The starting design was a 113-residue nanobody that had no reliable modelled position on its target, 2-keto-4-pentenoate hydratase from Actinophytocola. All structures and binding effects described here were computed rather than measured.

Target: MTAARFSPGALVEGPAAASIAFVLGSDVDGGTVWDVLAATRALCPVIVTGDRHVLGSPVPVPPVDLRLLGVVLERGGEVVATAAGAAQGHPAAAVAALGPLRAGEIVVTGPLASVGEVRSGDVLVASVGRLGSVEAAVV

Starting design: EVQLVESGGGVVQPGGSLRLSCVASRIDVSLNFMAWYRQTPGNQRDWLATIENDGRTSYADSVKGRFTVSRDNAKNTVYLQMNSLRPEDTALYYCRDYFGGYWGQGTLVTVSS

Computed backbone of the complex, before any changes:
């Protein structure tokens, strides 16, 4: 599973996921989880379809193990997927593996909780413990 | 960097069949959601089919029952079997690492008599 640089856009039909975004406050030159966490200014819950990301409001990095955060994806008010922050290993490890990163960049983890199909008109909510939620409709 | 290379496109008569292949490198198709899209001139790319990391598959209504996505993990390759082809299936077909955002270069399918 690979992390991706933030690419904003309207949600589209197909698979969908809840993920976590890392908002970097400083450059990252090393490839460790600790380097990424030290450089991260904020985290966001994210809804993902394809290369389209919708971010929730940024939240300061909570003083908890990110692997243990609960992740919930809802469609039309119904829970369709759940995961832990550790679904793909440490979420910051995926960010670290992306390579050199600059302050101000936003990086989205690979899918944590995912569903195989969403359709135009579906309303999705991604919720992540300690980080809140984000809602958007599929176009 | 991730590379996706599609092949198997060509010219086929209506009602015919083609099998497209997508060979991936630097990404493991068994650990990712892999998808097929197509694009006609002047239009956005349309999602067609997805194979999930656990092997579950999903299809757009326009191709359900006619197209089948599958994969061979040992060859790191994703396939799209296209049956009962129609002139409106004429398009450039793309393979994609769905959540990573990487695209192949596309392979052209033309359905005409």
């Amino acid at each position: 599973m690979t992390a991706a640089r933030f690419s904003p856009g309207a949600l589209v039909e197909g698979p969908a996921a809840a993920s976590i975004a890392f908002v970097l406050g400083s450059d990252v030159d090393g490839g460790t989880v600790w380097d990424v966490l030290a450089a991260t200014r904020a985290l966001c819950p994210v809804i993902v379809t394809g290369d389209r990301h919708v971010l929730g409001s940024p939240v300061p990095v909570p003083p908890v193990d990110l692997r243990l955060l609960g992740v919930v994806l809802e469609r039309g008010g119904e829970v369709v997927a759940t995961a832990a922050g550790a679904a793909q290993g440490h979420p910051a490890a995926a960010v670290a593996a992306l390579g050199p990163l600059r302050a101000g960049e936003i990086v989205v983890t690979g899918p944590l909780a995912s569903v195989g199909e969403v359709r135009s008109g579906d309303v999705l909510v991604a919720s992540v413990g300690r980080l809140g939620s984000v809602e958007a409709a599929v176009v | 960097e991730v590379q996706l290379v599609e092949s198997g496109g060509g010219v086929v008569q209506p009602g015919g069949s083609l099998r497209l292949s997508c060979v991936a490198s630097r990404i493991d198709v068994s650990l990712n959601f892999m998808a097929w899209y197509r694009q006609t001139p002047g239009n956005q790319r349309d999602w067609l089919a997805t194979i999930e990391n656990d092997g579950r598959t999903s299809y757009a209504d326009s191709v359900k029952g006619r197209f089948t996505v599958s994969r061979d993990n040992a060859k790191n390759t994703v396939y799209l079997q296209m049956n009962s082809l129609r002139p409106e299936d004429t398009a450039l077909y793309y393979c994609r690492d769905y959540f990573g955002g990487y695209w192949g270069q596309g392979t052209l399918v033309t359905v005409s008599s």

Residues are numbered sequentially along each chain, not by an antibody scheme, and belong to the binder unless marked as the target's.

## Mutant 1: positions 32 and 96

Asn32Met + Arg96Leu changed CDR1 and CDR3 residues whose contacts could not be assigned. As a result, predicted affinity fell, and the start remained the working design. The mutant also lacked a dependable pose, leaving the loss unexplained.

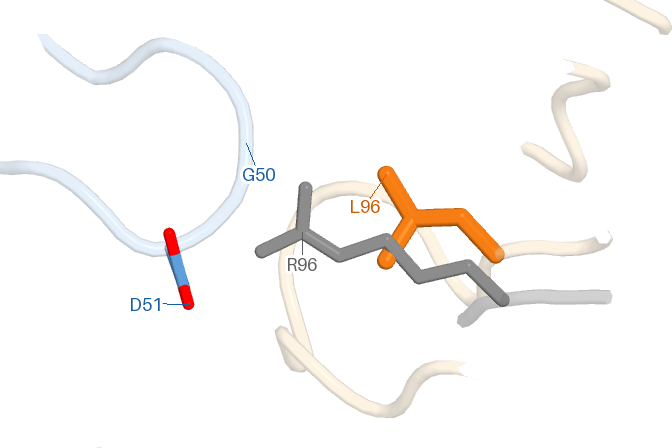
Arg96Leu is shown with the old side chain in gray, the new one in orange, and target Gly50 and Asp51 in blue. In every panel, a dashed line is a polar contact in that particular model; the discussion ignores those that don't recur across predictions.

## Mutant 2: position 101

Gly101Gln added a side chain at a CDR3 position with no established partners. Under this mutation, the modelled interaction was strongly favoured, and the mutant became the working design. The binder now had a defined pose, with Gln101 resting against target Ala4 and hydrogen-bonding to the backbone of target Arg5. These contacts probably helped anchor the loop.

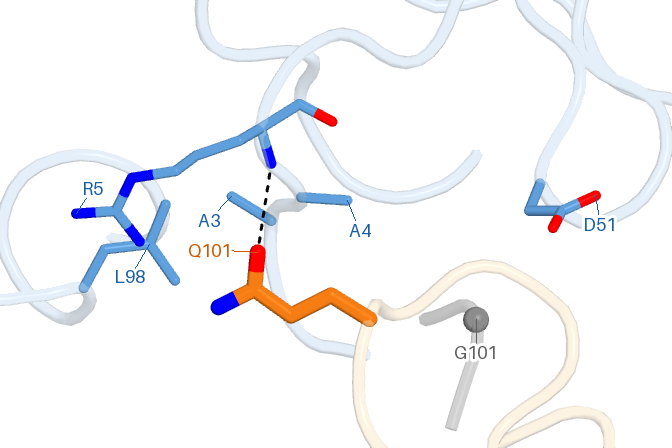
Gly101Gln is shown with target Ala3, Ala4, Arg5 and Asp51.

## Mutant 3: position 58

Ser58Asp replaced a CDR2 serine that grazed target Pro15, Gly116 and Glu117. The binder bearing it was predicted to stick far worse than the working design and was discarded. Its placement became uncertain again, plausibly because aspartate repelled target Glu117.

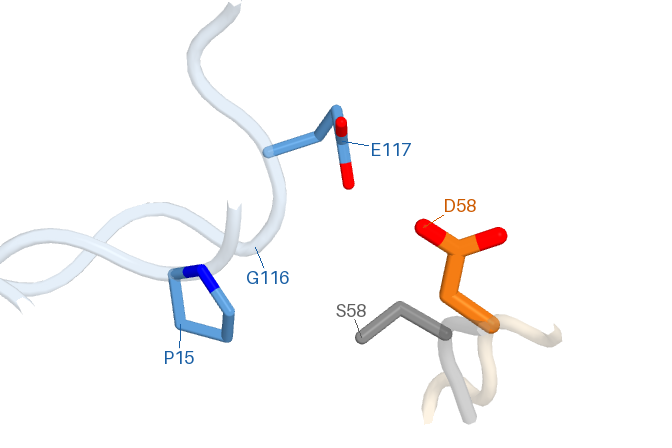
Ser58Asp is shown with target Pro15, Gly116 and Glu117.

## Mutant 4: positions 31 and 59

Leu31Gly + Tyr59Ser shrank residues that brushed target Met1 and Glu117, respectively. Predicted affinity hardly moved, and neither mutation was kept. Both faint contacts persisted, and Ser59 also skimmed target Arg119, suggesting that the larger side chains had contributed little.

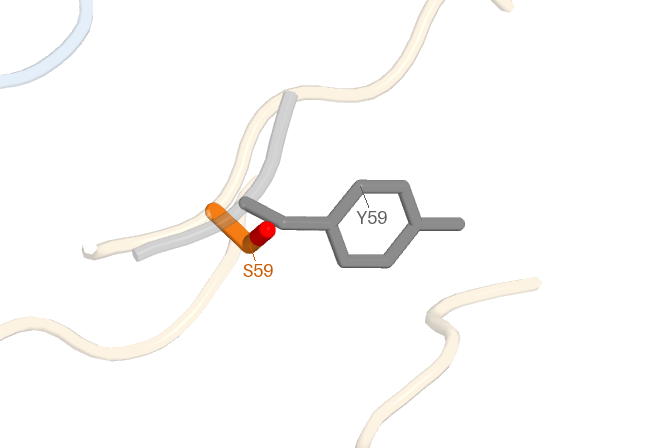
Tyr59Ser is shown with no target residue near enough to draw.

## Mutant 5: positions 31 and 52

Leu31Trp + Glu52Ser altered residues in light contact with target Met1 and Gly116, respectively. The modelled interaction was essentially unaffected, so the working design stood. Neither new residue held a consistent contact, so both positions appeared peripheral in this pose.

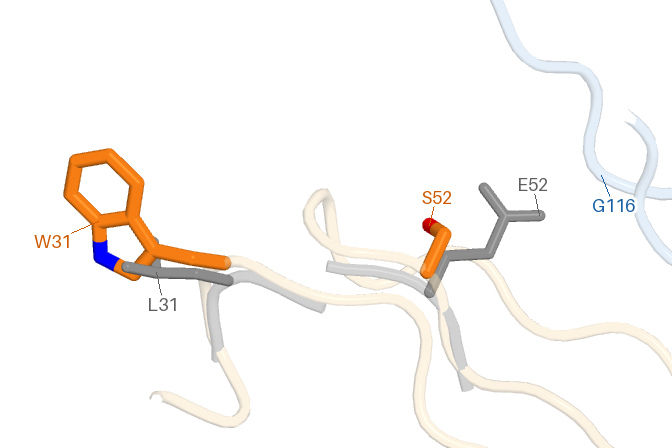
Leu31Trp + Glu52Ser is shown with target Gly116.

## Mutant 6: positions 98 and 99

Tyr98Val + Phe99Leu replaced two CDR3 aromatics. Tyr98 had packed against target Pro15, Thr49 and Gly50, hydrogen-bonding to the backbones of that proline and glycine. Phe99 had lain against target Met1, Pro15, Ala16, Ala17, Val48 and Pro111. The mutant was predicted to stick better and became the working design.

The binder shifted, leaving Val98 on target Pro15 and Leu99 just reaching target Gln88, Pro111 and Ser114. Asn32 left target Met1, while Phe33 moved from target Met1 and Pro15 onto target Ser114, Val115 and Gly116. The smaller side chains may have allowed a better overall fit, though neither could be credited alone.

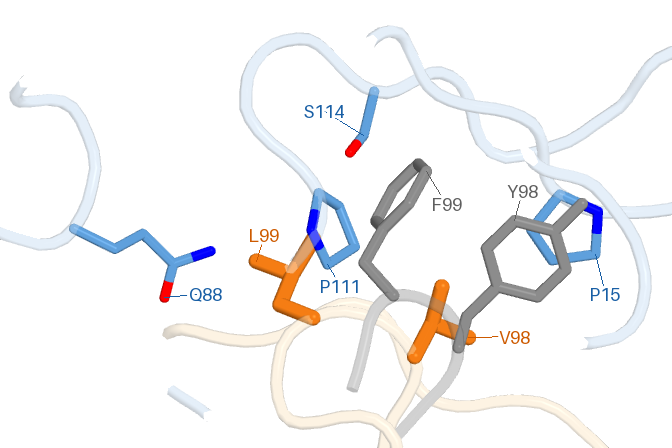
Tyr98Val + Phe99Leu is shown with target Pro15, Gln88, Pro111 and Ser114, the old binder laid onto the new pose.

## Mutant 7: position 28

Asp28Pro changed a CDR1 residue with no lasting target contact. It cost predicted affinity and was dropped. Proline made no stable contact either, so the interface offered no explanation, although its rigid ring may have disturbed the loop.

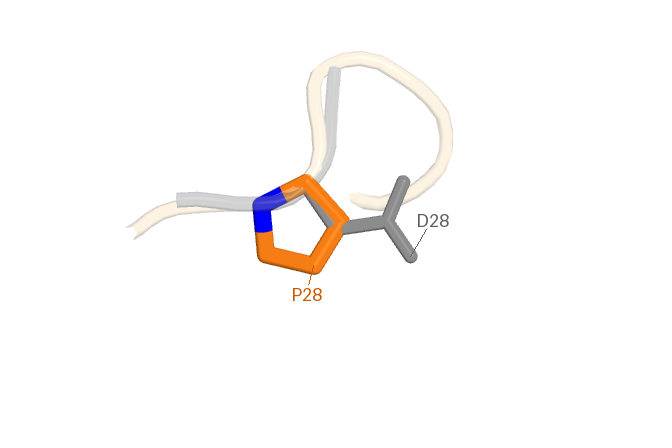
Asp28Pro is shown with no target residue near enough to draw.

## Mutant 8: positions 33 and 58

Phe33Met + Ser58Asp replaced the ring lying on target Ser114 to Gly116 and the serine now hydrogen-bonded to target Glu117. The modelled interaction was disfavoured, and the pair was set aside. Met33 kept the ring's partners and added target Pro15, while Asp58 lost the hydrogen bond and put like charges together. That repulsion seemed the likelier cause.

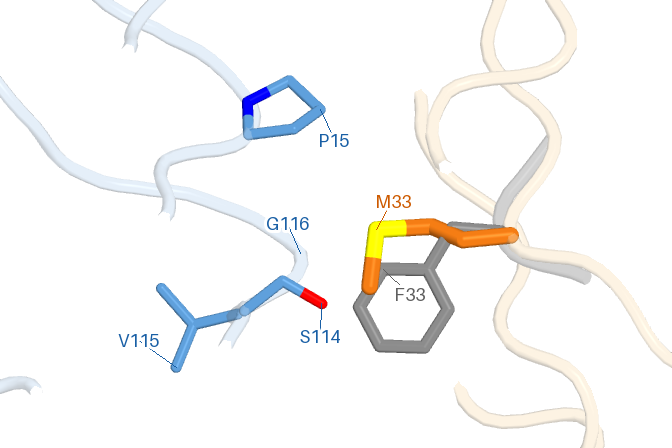
Phe33Met is shown with target Pro15, Ser114, Val115 and Gly116.

## Mutant 9: position 59

Tyr59Glu changed a residue whose backbone hydrogen-bonded to target Arg119. This binder was expected to stick about as well as the working design, which was retained. Glu59 made the same bond, and side-chain identity probably mattered little to a main-chain contact.

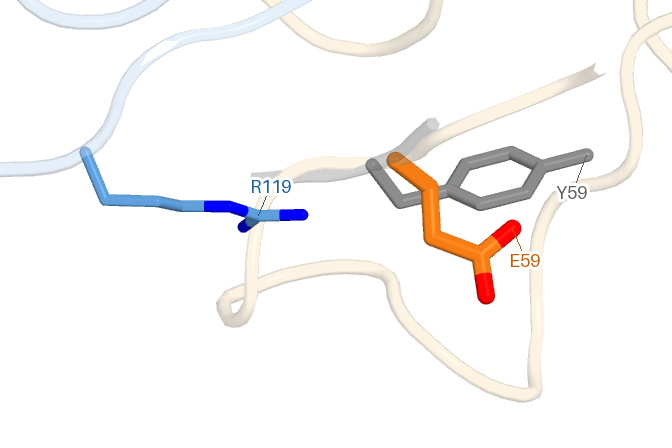
Tyr59Glu is shown with target Arg119.

## Mutant 10: positions 58 and 99

Ser58Asp + Leu99Trp replaced the serine bonded to target Glu117 and the leucine grazing target Gln88, Pro111 and Ser114. Predicted affinity fell sharply, and both were discarded. Asp58 again faced the target's glutamate. Trp99 packed broadly, including on target Pro15, Val48 and Pro111, but Phe33 lost target Ser114, and Gln101 lost target Thr2 and Pro111. Repulsion, crowding or both could have been responsible.

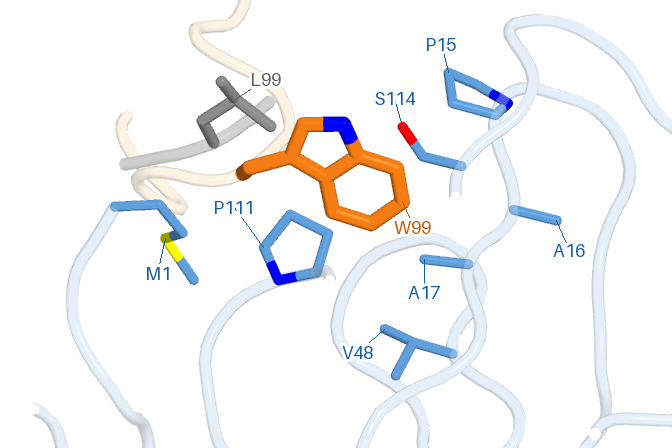
Leu99Trp is shown with target Pro15, Ala16, Ala17, Val48, Pro111 and Ser114, the old binder laid onto the new pose.

## Mutant 11: positions 52 and 100

Glu52Tyr + Gly100Ser altered two hydrogen-bonding residues: Glu52 bonded to the backbone of target Gly116, and Gly100 through its own backbone to target Thr2. The modelled interaction was strongly disfavoured, and neither was kept. No trustworthy pose remained to show why. Tyrosine may have been too bulky, or CDR3 may have needed glycine's flexibility.

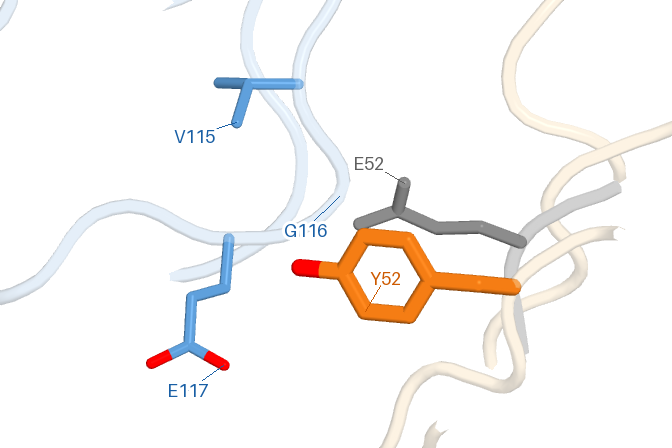
Glu52Tyr is shown with target Val115, Gly116 and Glu117.

## Mutant 12: positions 98 and 102

Val98Met + Tyr102Gln replaced the valine on target Pro15 and a tyrosine brushing target Thr2. The mutant was predicted to stick far worse and was dropped. Met98 still met target Pro15 and Leu99 gained packing on target Pro111, but Gln102 found no regular partner and Gln101 lost its bond to target Thr2. Either mutation might have displaced the loop.

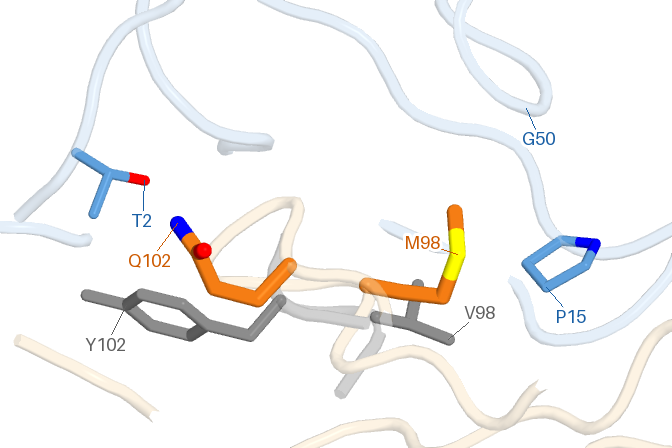
Val98Met + Tyr102Gln is shown with target Thr2, Pro15 and Gly50.

## Mutant 13: positions 59 and 101

Tyr59Asp + Gln101His changed the residue bonded to target Arg119 and the glutamine that bonded to the target's Thr2 backbone and lay against its Pro111. Much predicted affinity was lost, so the working design stood. Asp59 kept its backbone bond. His101 stayed on target Pro111, joined by Leu99, but bonded to target Asp51 instead. Since position 59 had tolerated glutamate, this switch was the likelier cause, though it was not tested alone.

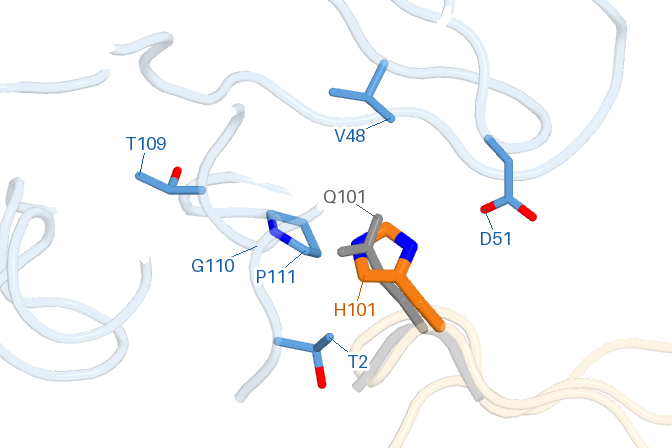
Gln101His is shown with target Thr2, Asp51 and Pro111.

## Mutant 14: position 58

Ser58Asp, this time alone in the shifted pose, removed the hydroxyl bonded to target Glu117. The modelled interaction was heavily disfavoured, and the mutation was rejected. Asp58 sat against the glutamate without that bond, suggesting that this change could by itself account for the losses in mutants 8 and 10.

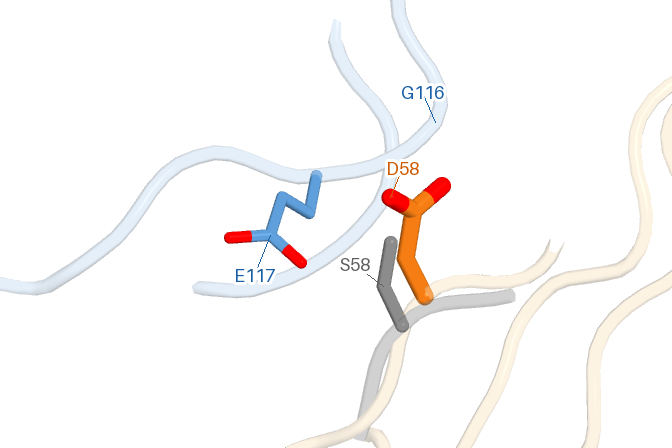
Ser58Asp is shown with target Gly116 and Glu117.

## Mutant 15: positions 33 and 59

Phe33Met + Tyr59Leu replaced the ring on target Ser114 to Gly116 and the tyrosine whose backbone held target Arg119. The binder bearing both was predicted to stick better and became the working design. Met33 added target Pro15 and Leu59 kept the backbone bond, although Glu52 lost its bond to target Gly116. Flexible methionine probably fitted this surface better, consistent with mutant 8 faring less badly than mutant 14, but Leu59 may also have contributed.

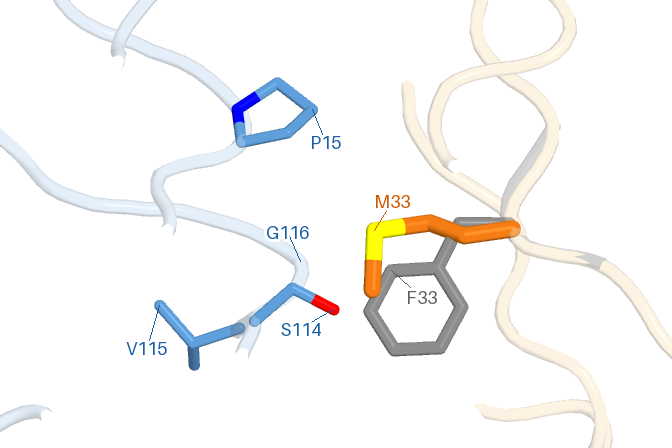
Phe33Met is shown with target Pro15, Ser114, Val115 and Gly116.

## Mutant 16: position 58

Ser58Arg put a positive charge in place of the serine bonded to target Glu117. Predicted affinity dropped steeply, and the mutation was not kept. Arg58 touched the glutamate without a hydrogen bond or salt bridge, and Leu99 lost a backbone bond to target Gln88. With both charges disfavoured, serine's small size and bonding geometry were probably what mattered.

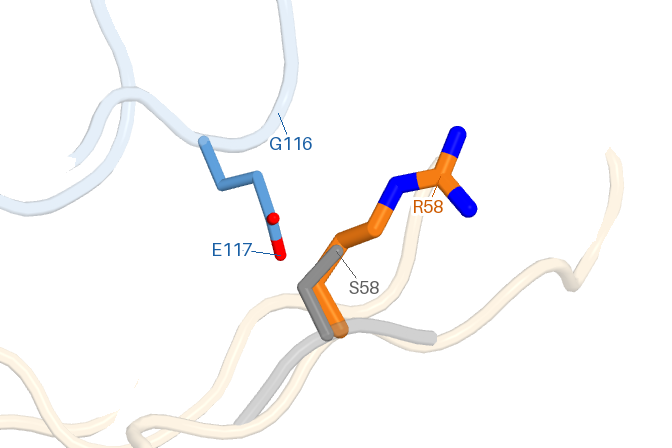
Ser58Arg is shown with target Gly116 and Glu117.

## What the predictions favoured

The best design was mutant 15, carrying Phe33Met + Tyr59Leu + Tyr98Val + Phe99Leu + Gly101Gln. It had a confidently modelled interface and was predicted to bind far better than the start.

Final design: EVQLVESGGGVVQPGGSLRLSCVASRIDVSLNMMAWYRQTPGNQRDWLATIENDGRTSLADSVKGRFTVSRDNAKNTVYLQMNSLRPEDTALYYCRDVLGQYWGQGTLVTVSS

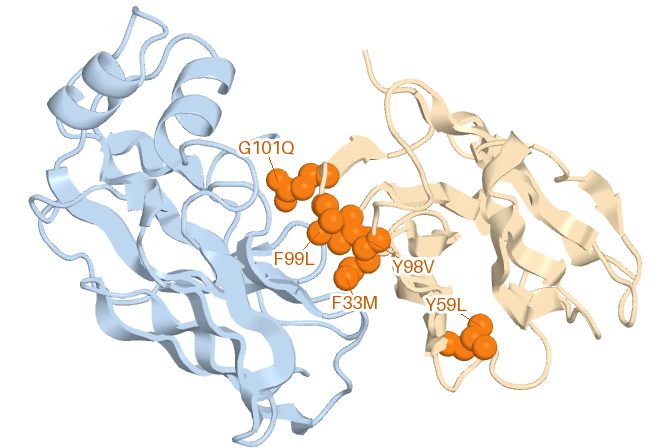
The final complex is shown with the target in pale blue, the binder in pale orange and the side chains that differ from the start as orange spheres.

The predictions favoured glutamine at 101, reaching the target's Thr2 backbone and Pro111, and a small, neutral hydrogen-bond donor, serine, at 58 beside target Glu117. Single mutations supported both. Paired mutations pointed to non-aromatic hydrophobic side chains: Met33 across target Pro15 and Ser114 to Gly116, Val98 on target Pro15, and Leu99 beside target Gln88.

Other contacts in the final model were not tested individually. Trp47 covered target Glu13 to Pro15, Glu117 and Arg119, while Thr50 and Glu52 met target Gly116. Asp61 and Arg96 formed salt bridges with target Arg119 and Asp51, respectively. Trp103 hydrogen-bonded to target Asp51, and Gly100 and Tyr102 to target Thr2.

Position 59 bonded through its backbone and appeared the most open to change among the interface residues tried. The predictions argued against aspartate or arginine at 58, proline at 28, the Glu52Tyr + Gly100Ser pair, and CDR3 changes that cost position 101 its bond to target Thr2, even when they added packing.